# A nanobody against a Bifidobacterium phage transcriptional regulator

The surface this nanobody covers runs across several strands, over a loop and onto a helix, mixing greasy side chains with polar groups and exposed backbone. It belongs to a phage transcriptional regulator from Bifidobacterium.

Target sequence: MREPMNVTATAERSGGWWAVEVPEIPGLFTQARRLDQIDAMVRDAAGMLGREVGTVTVEPRLSEQDERMLAELLDARRQASEAQSHASSLTRATVDALRAQGMTVRDVADIIGVTPQRVSTIANA

Starting nanobody: QWQLVESGGGLVQAGGSLRLSCTASGRTISTYAMGWYRQTAGNEREWVAYILSGGPTKYADSVKGRFTISRDNAKNTVYLQMNSLKPEDTAVYYCAALNGSYFFAPHPELYDSWGQGTPVTVSS

Co-folded model of the target and the binder:
Amino acid sequence: MREPMNVTATAERSGGWWAVEVPEIPGLFTQARRLDQIDAMVRDAAGMLGREVGTVTVEPRLSEQDERMLAELLDARRQASEAQSHASSLTRATVDALRAQGMTVRDVADIIGVTPQRVSTIANA
Amino acid sequence: QWQLVESGGGLVQAGGSLRLSCTASGRTISTYAMGWYRQTAGNEREWVAYILSGGPTKYADSVKGRFTISRDNAKNTVYLQMNSLKPEDTAVYYCAALNGSYFFAPHPELYDSWGQGTPVTVSS
């Protein structure tokens, strides 16, 4: 076939190495010291079989405990991002409301604790 | 020229253990992926286990938990420790080598070298 094949490289820790398998090419096994080396290793191995590879998606497999730790970290980061977005929305709404009451940019800035320049940017957006 | 020589096969009762060795001469195995296959009369060679040059290993489902592959690069030797042997493990066991950081279980034709085999018989 002329079309490159997109593949998944699953990687598990084994004795200071990543042990790599490619489910789309059963029986292909390779190894790498670092995750960033896996793409090249998979392409080399597939090339020995006469297979062209398109995108290699690297999927590290962690222990159940490490997966839970990572999930907790990512959830905490998501919540922080949502809170920041919410605060930004409230800031815009507050600037709009206070400006509509006729308060100056400077007074609004003093009230909400930002620079007058920041208030002006929000008000003109 | 280099050669792979298997040893350690023999007759053992079910439940017993054997340790197979595969020693290379002429070249070192340090950059080689090493594997074990087995073959019964009238059948194709069946992959058993591999060990890559860096140390990662994998086993066929039929032997997981019972067999352990290891390598000793200083002795230029690969081992297959076979525990809890069953009559269905009876076969001629072959060692194979492939230069590089790869192993291709369904592609025995890609291997650089094979041993001559060591017979293992497991009696019930």
């Amino acid at each position: 076939m002329r079309e490159p094949m997109n593949v998944t490289a699953t990687a598990e820790r084994s004795g200071g190495w990543w042990a790599v398998e490619v489910p789309e090419i059963p029986g292909l096994f390779t190894q790498a010291r670092r995750l960033d080396q896996i793409d090249a290793m998979v392409r080399d191995a597939a090339g020995m079989l006469g297979r062209e590879v398109g995108t290699v998606t690297v999927e590290p497999r962690l222990s159940e405990q490490d997966e839970r730790m990572l999930a907790e970290l990512l959830d905490a980061r998501r919540q922080a991002s949502e809170a920041q977005s919410h605060a930004s929305s409230l800031t815009r709404a507050t600037v709009d409301a206070l400006r509509a009451q006729g308060m100056t940019v400077r007074d609004v800035a003093d009230i909400i604790g930002v620079t007058p320049q920041r208030v002006s940017t929000i008000a003109n957006a | 020229q280099w050669q792979l020589v298997e040893s350690g096969g023999g007759l053992v009762q079910a439940g017993g253990s054997l340790r197979l060795s595969c020693t290379a001469s002429g070249r070192t195995i340090s950059t080689y992926a090493m594997g074990w296959y087995r073959q019964t009369a009238g059948n194709e060679r069946e992959w058993v286990a591999y060990i890559l040059s860096g140390g990662p290993t994998k086993y066929a489902d039929s032997v997981k938990g019972r067999f352990t592959i290891s390598r000793d690069n200083a002795k230029n030797t690969v081992y297959l420790q076979m525990n809890s042997l069953k009559p269905e493990d009876t076969a001629v066991y072959y060692c194979a080598a492939l230069n590089g950081s790869y192993f291709f279980a369904p592609h025995p034709e890609l291997y650089d070298s094979w041993g001559q085999g060591t017979p293992v018989t497991v009696s019930s």

Every structure and binding effect here is a computed prediction, not a laboratory finding. Residues are numbered sequentially along each chain rather than by an antibody scheme. Each design mutates the template, meaning the best design so far.

## Design 1

Q: If you try S53V and F104L, what do you anticipate for binding?

A: A predicted decline. In the template, CDR2's S53 hydrogen-bonds to target Q31, and CDR3's F104 rests on a hydrophobic patch of target L28, A45, M48 and L49. The variant cannot be placed reliably, so neither mutation can be singled out. Both are dropped.

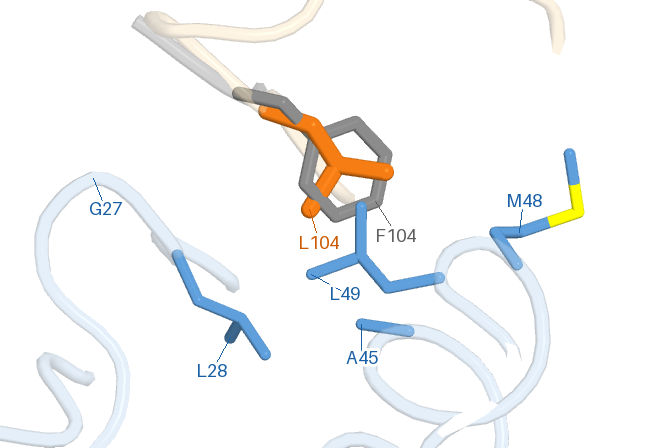
F104L near target L28, A45, M48 and L49, with the old side chain gray, the new one orange and target residues blue. Only one of the repeated predictions is pictured each time, with dashes for its possible hydrogen bonds; the text goes by what most predictions agree on, which may be fewer bonds.

## Design 2

Q: So if I introduce P56L and S101M, does binding go down?

A: No, it is predicted to hold steady. In CDR3, methionine adds contact with target W17 and M41. In CDR2, leucine reaches target E12 but leaves S14, W17 and Q31, and binder G54 loses its backbone hydrogen bonds. Gains may cancel losses, and the template stays.

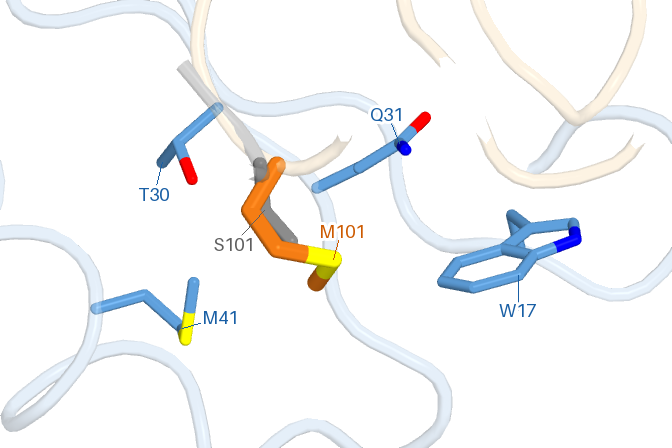
S101M beside target W17, T30, Q31 and M41.

## Design 3

Q: Would a variant with F104L and H107R outcompete the template?

A: Plausibly not; they are modelled as evenly matched. Leucine loses target A45 but remains a greasy partner for L28, M48 and L49. Arginine, also in CDR3, adds a hydrogen bond to target L49's backbone, perhaps compensating. Neither is kept.

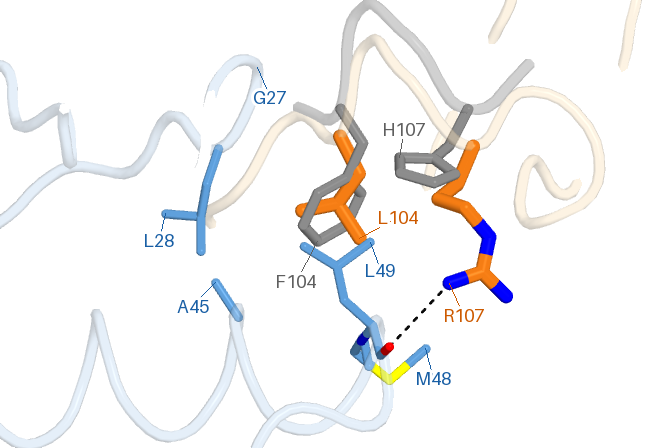
F104L and H107R beside target L28, A45, M48 and L49.

## Design 4

Q: Would N99Y with S101G be a step backward?

A: No, the prediction is more like standing still. CDR3 position 99 has no lasting target contact either way. Glycine keeps the backbone hydrogen bond to target T30 and trades packing on Q31 for another backbone bond, suggesting serine's side chain is dispensable. The template is unchanged.

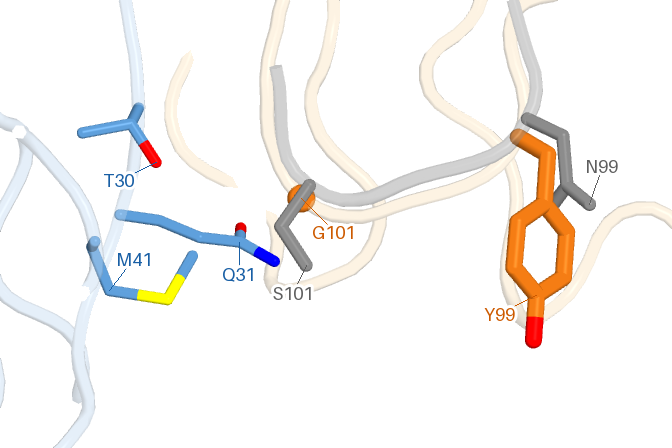
S101G and N99Y, with target T30, Q31 and M41.

## Design 5

Q: If we make P106Y and H107R, do we lose affinity?

A: No, we gain predicted affinity. CDR3's P106 touches only target G27, whereas tyrosine also covers P26; aromatic rings often stack well against proline. Arginine lies against target L49, as histidine does. Wider loop coverage may explain the gain, though the mutations act together. Both enter the template.

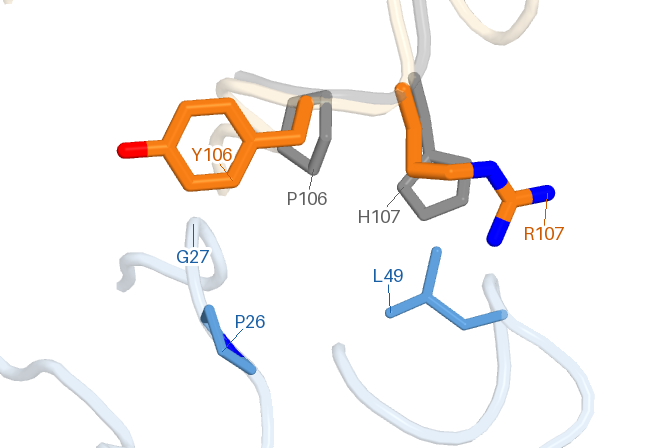
P106Y and H107R beside target P26, G27 and L49.

## Design 6

Q: What would you expect from L52F with L98E?

A: A decline in modelled binding. In CDR2, F52 adds target F29 to leucine's contacts with T30 and Q31, but binder P56 and S101 stop packing against target Q31. CDR3 position 98 never steadily meets the target, though a charge there might unsettle the binder's loop. We keep neither.

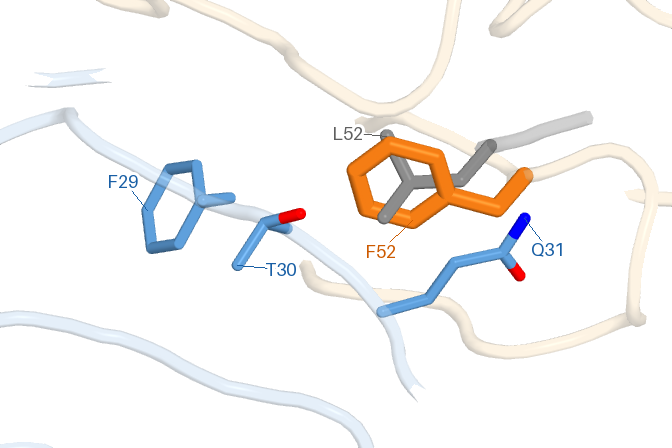
L52F beside target F29, T30 and Q31.

## Design 7

Q: If I introduce S53I and F103I, does binding drop?

A: No, predicted binding goes up. I53 gives up serine's hydrogen bond and only grazes target Q31. CDR3's I103 keeps its backbone bond to target F29 but loses the ring's packing, while binder L52 gains contact with that residue. These contacts do not readily explain the improvement. Both mutations carry forward.

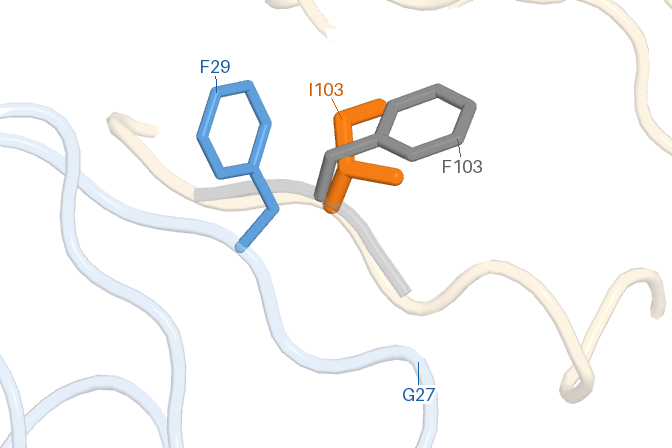
F103I beside target G27 and F29.

## Design 8

Q: Would the Y102F and F104V variant beat the template to the target?

A: No, it is predicted to lose by a wide margin. In CDR3, F102 adds target L28 and T30, but V104 loses target A45 and M48, and binder R107 leaves target L49. Valine may be too short to span the helical patch. The template stands.

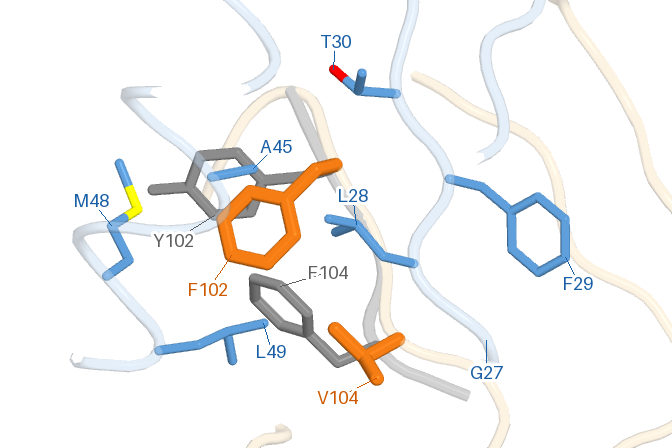
Y102F and F104V beside target L28, T30, A45, M48 and L49.

## Design 9

Q: Would P56S with F104W set this binder back?

A: Yes, computed binding worsens sharply. The template's P56 nestles against target S14, W17, A19 and Q31. Serine offers less nonpolar surface there, and tryptophan may crowd the hydrophobic patch, but without a trustworthy pose these are guesses. Both are discarded.

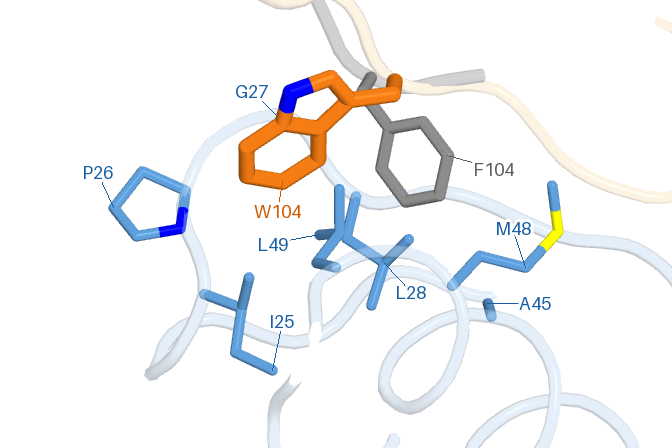
F104W near target I25, L28, A45, M48 and L49.

## Design 10

Q: If we make K58Y and F104W, does it cost affinity?

A: Yes, predicted affinity falls steeply, and no dependable arrangement emerges. Tyrosine cannot reproduce the salt bridge from CDR2's K58 to target E21. F104W is the common suspect in this design and the previous one, although it is not tested alone. Neither mutation is retained.

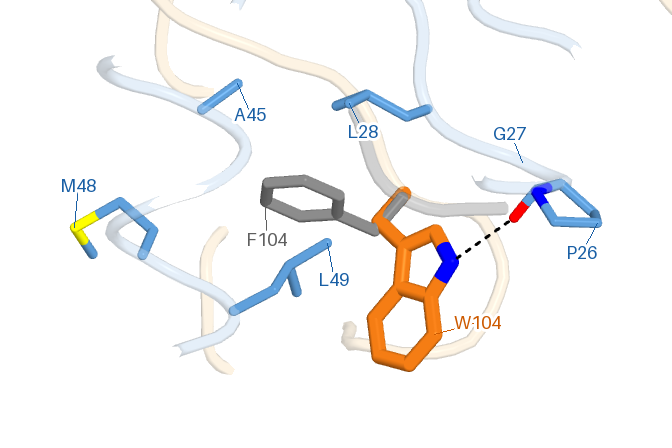
F104W near target P26, L28, A45, M48 and L49.

## Design 11

Q: What do you anticipate if you try L52I and P56L?

A: A large predicted decline. I52 leaves target F29, T30 and Q31 for A19, while L56 shifts from target W17 and Q31 toward E12. Binder G54 moves its backbone bonding from target W17 and Q31 to S14. CDR2 seems to slide, perhaps because isoleucine's early branch fits the strand poorly. We keep the template.

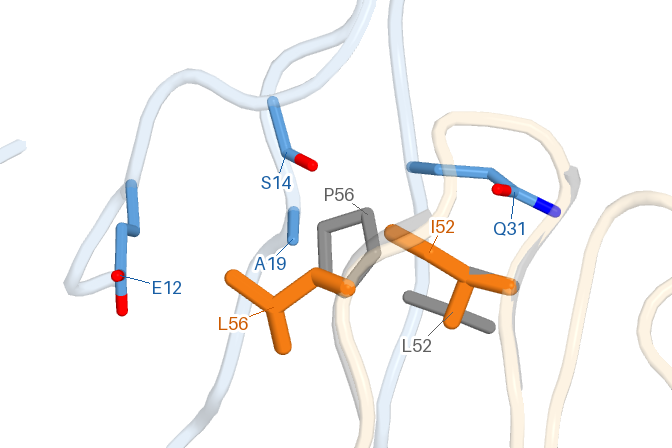
P56L and L52I near target E12, S14, A19 and Q31, with the old binder overlaid on the new pose.

## Design 12

Q: So if I introduce G54F and Y102F, does binding weaken?

A: Yes, it drops in the prediction. F54 leans on target W17 and Q31 but loses the backbone bond to W17. F102 extends beyond target A45 and M48 to L28, T30, M41 and D44. Broader contact brings no net benefit; glycine's flexibility or tyrosine's hydroxyl may matter more. Both are set aside.

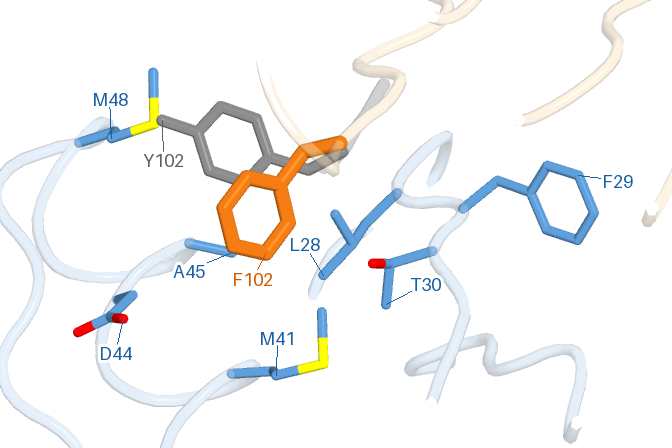
Y102F beside target L28, T30, M41, D44, A45 and M48.

## Design 13

Q: Would a variant carrying L52F and I103F outcompete the template?

A: Yes, the prediction suggests it would. F52 spreads across target A19, V20, F29 and T30, while the restored F103 and framework W47 both meet target F29. Binder Y50 gains a hydrogen bond to target Q31, though binder G54 loses its bonds to target W17 and Q31.

An aromatic cluster around target F29 plausibly helps. L52F also appears in design 6, so that decline may reflect L98E or the different template. Both mutations are adopted.

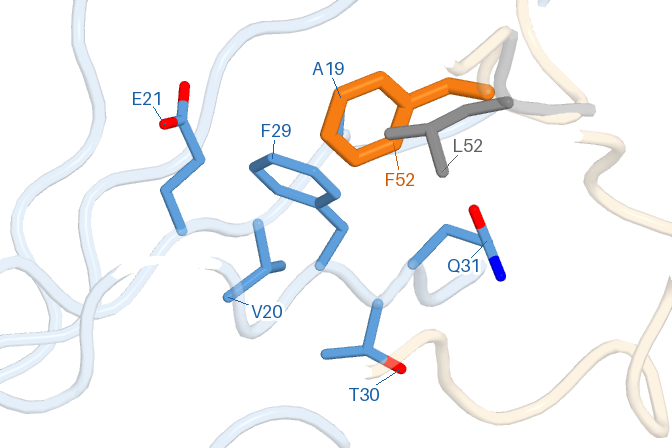
L52F near target A19, V20, F29 and T30, with the old binder overlaid on the new pose.

## Design 14

Q: Would P56H with K58Y be a step backward?

A: Yes, modelled binding worsens greatly. H56 loses target E12. Y58 still touches target E21 and F29, but the salt bridge disappears, as does binder Y50's hydrogen bond to target Q31. Losing the charge is a plausible cause that also fits design 10, though neither design isolates it. The template stays.

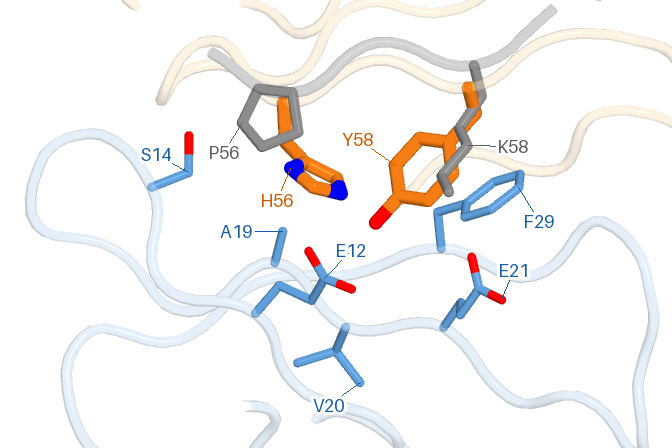
K58Y and P56H beside target E12, S14, A19, E21 and F29.

## Design 15

Q: If we make F52L and I53P, do we lose affinity?

A: Yes, expected affinity falls. L52 retreats to target T30 and Q31, while P53 leaves target W17 and only brushes Q31. Binder W47 parts from target F29. Binder G54 regains its earlier hydrogen bonds, apparently too little to offset the lost packing. Neither is kept.

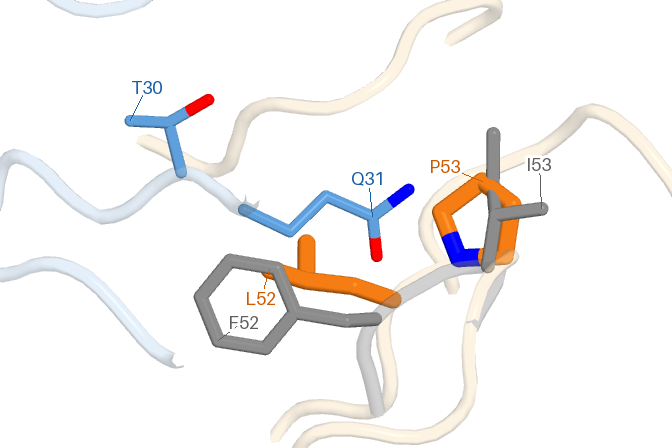
F52L and I53P near target T30 and Q31, with the old binder overlaid on the new pose.

## Design 16

Q: If you try F52V and F103R, what outcome do you foresee?

A: A severe predicted decline, with no reliable placement on the target. Both template rings touch target F29, so substituting a short side chain and a charged one probably dismantles that aromatic cluster. The template is retained.

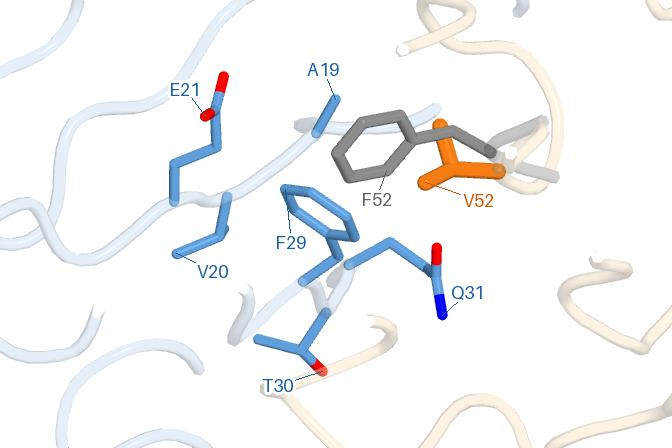
F52V near target A19, V20, F29 and T30, with the variant overlaid on the earlier design's pose.

## What this target wants

The best overall is design 13: QWQLVESGGGLVQAGGSLRLSCTASGRTISTYAMGWYRQTAGNEREWVAYIFIGGPTKYADSVKGRFTISRDNAKNTVYLQMNSLKPEDTAVYYCAALNGSYFFAYRPELYDSWGQGTPVTVSS

It carries L52F, S53I, P106Y and H107R and is predicted to bind far better than the start, with moderate confidence in the modelled interface.

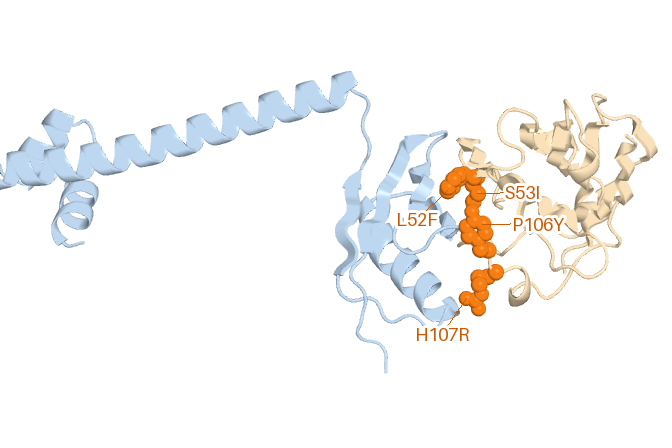
The whole final complex, with the target pale blue, the binder pale orange and side chains that differ from the start as orange spheres.

On the target's strands, the predictions favor aromatics around F29, supplied by binder W47, Y50, F52 and F103. Nearby, they favor a binder with hydrophobic I53, flexible G54, compact P56 and a positive K58 opposite target E21.

In CDR3, they favor backbone hydrogen bonds from positions 101, 103 and 105 to target T30, F29 and G27. Binder Y102 and F104 lay rings against the helix, while Y106 and R107 together cover target P26, G27 and L49.

The predictions discourage valine or tryptophan at binder position 104, although leucine is tolerated in one pairing. They also discourage isoleucine or valine at 52, bulk at 54 and loss of charge at 58. Because the mutations come in pairs, each preference remains an inference, and extra contacts alone do not promise better predicted binding.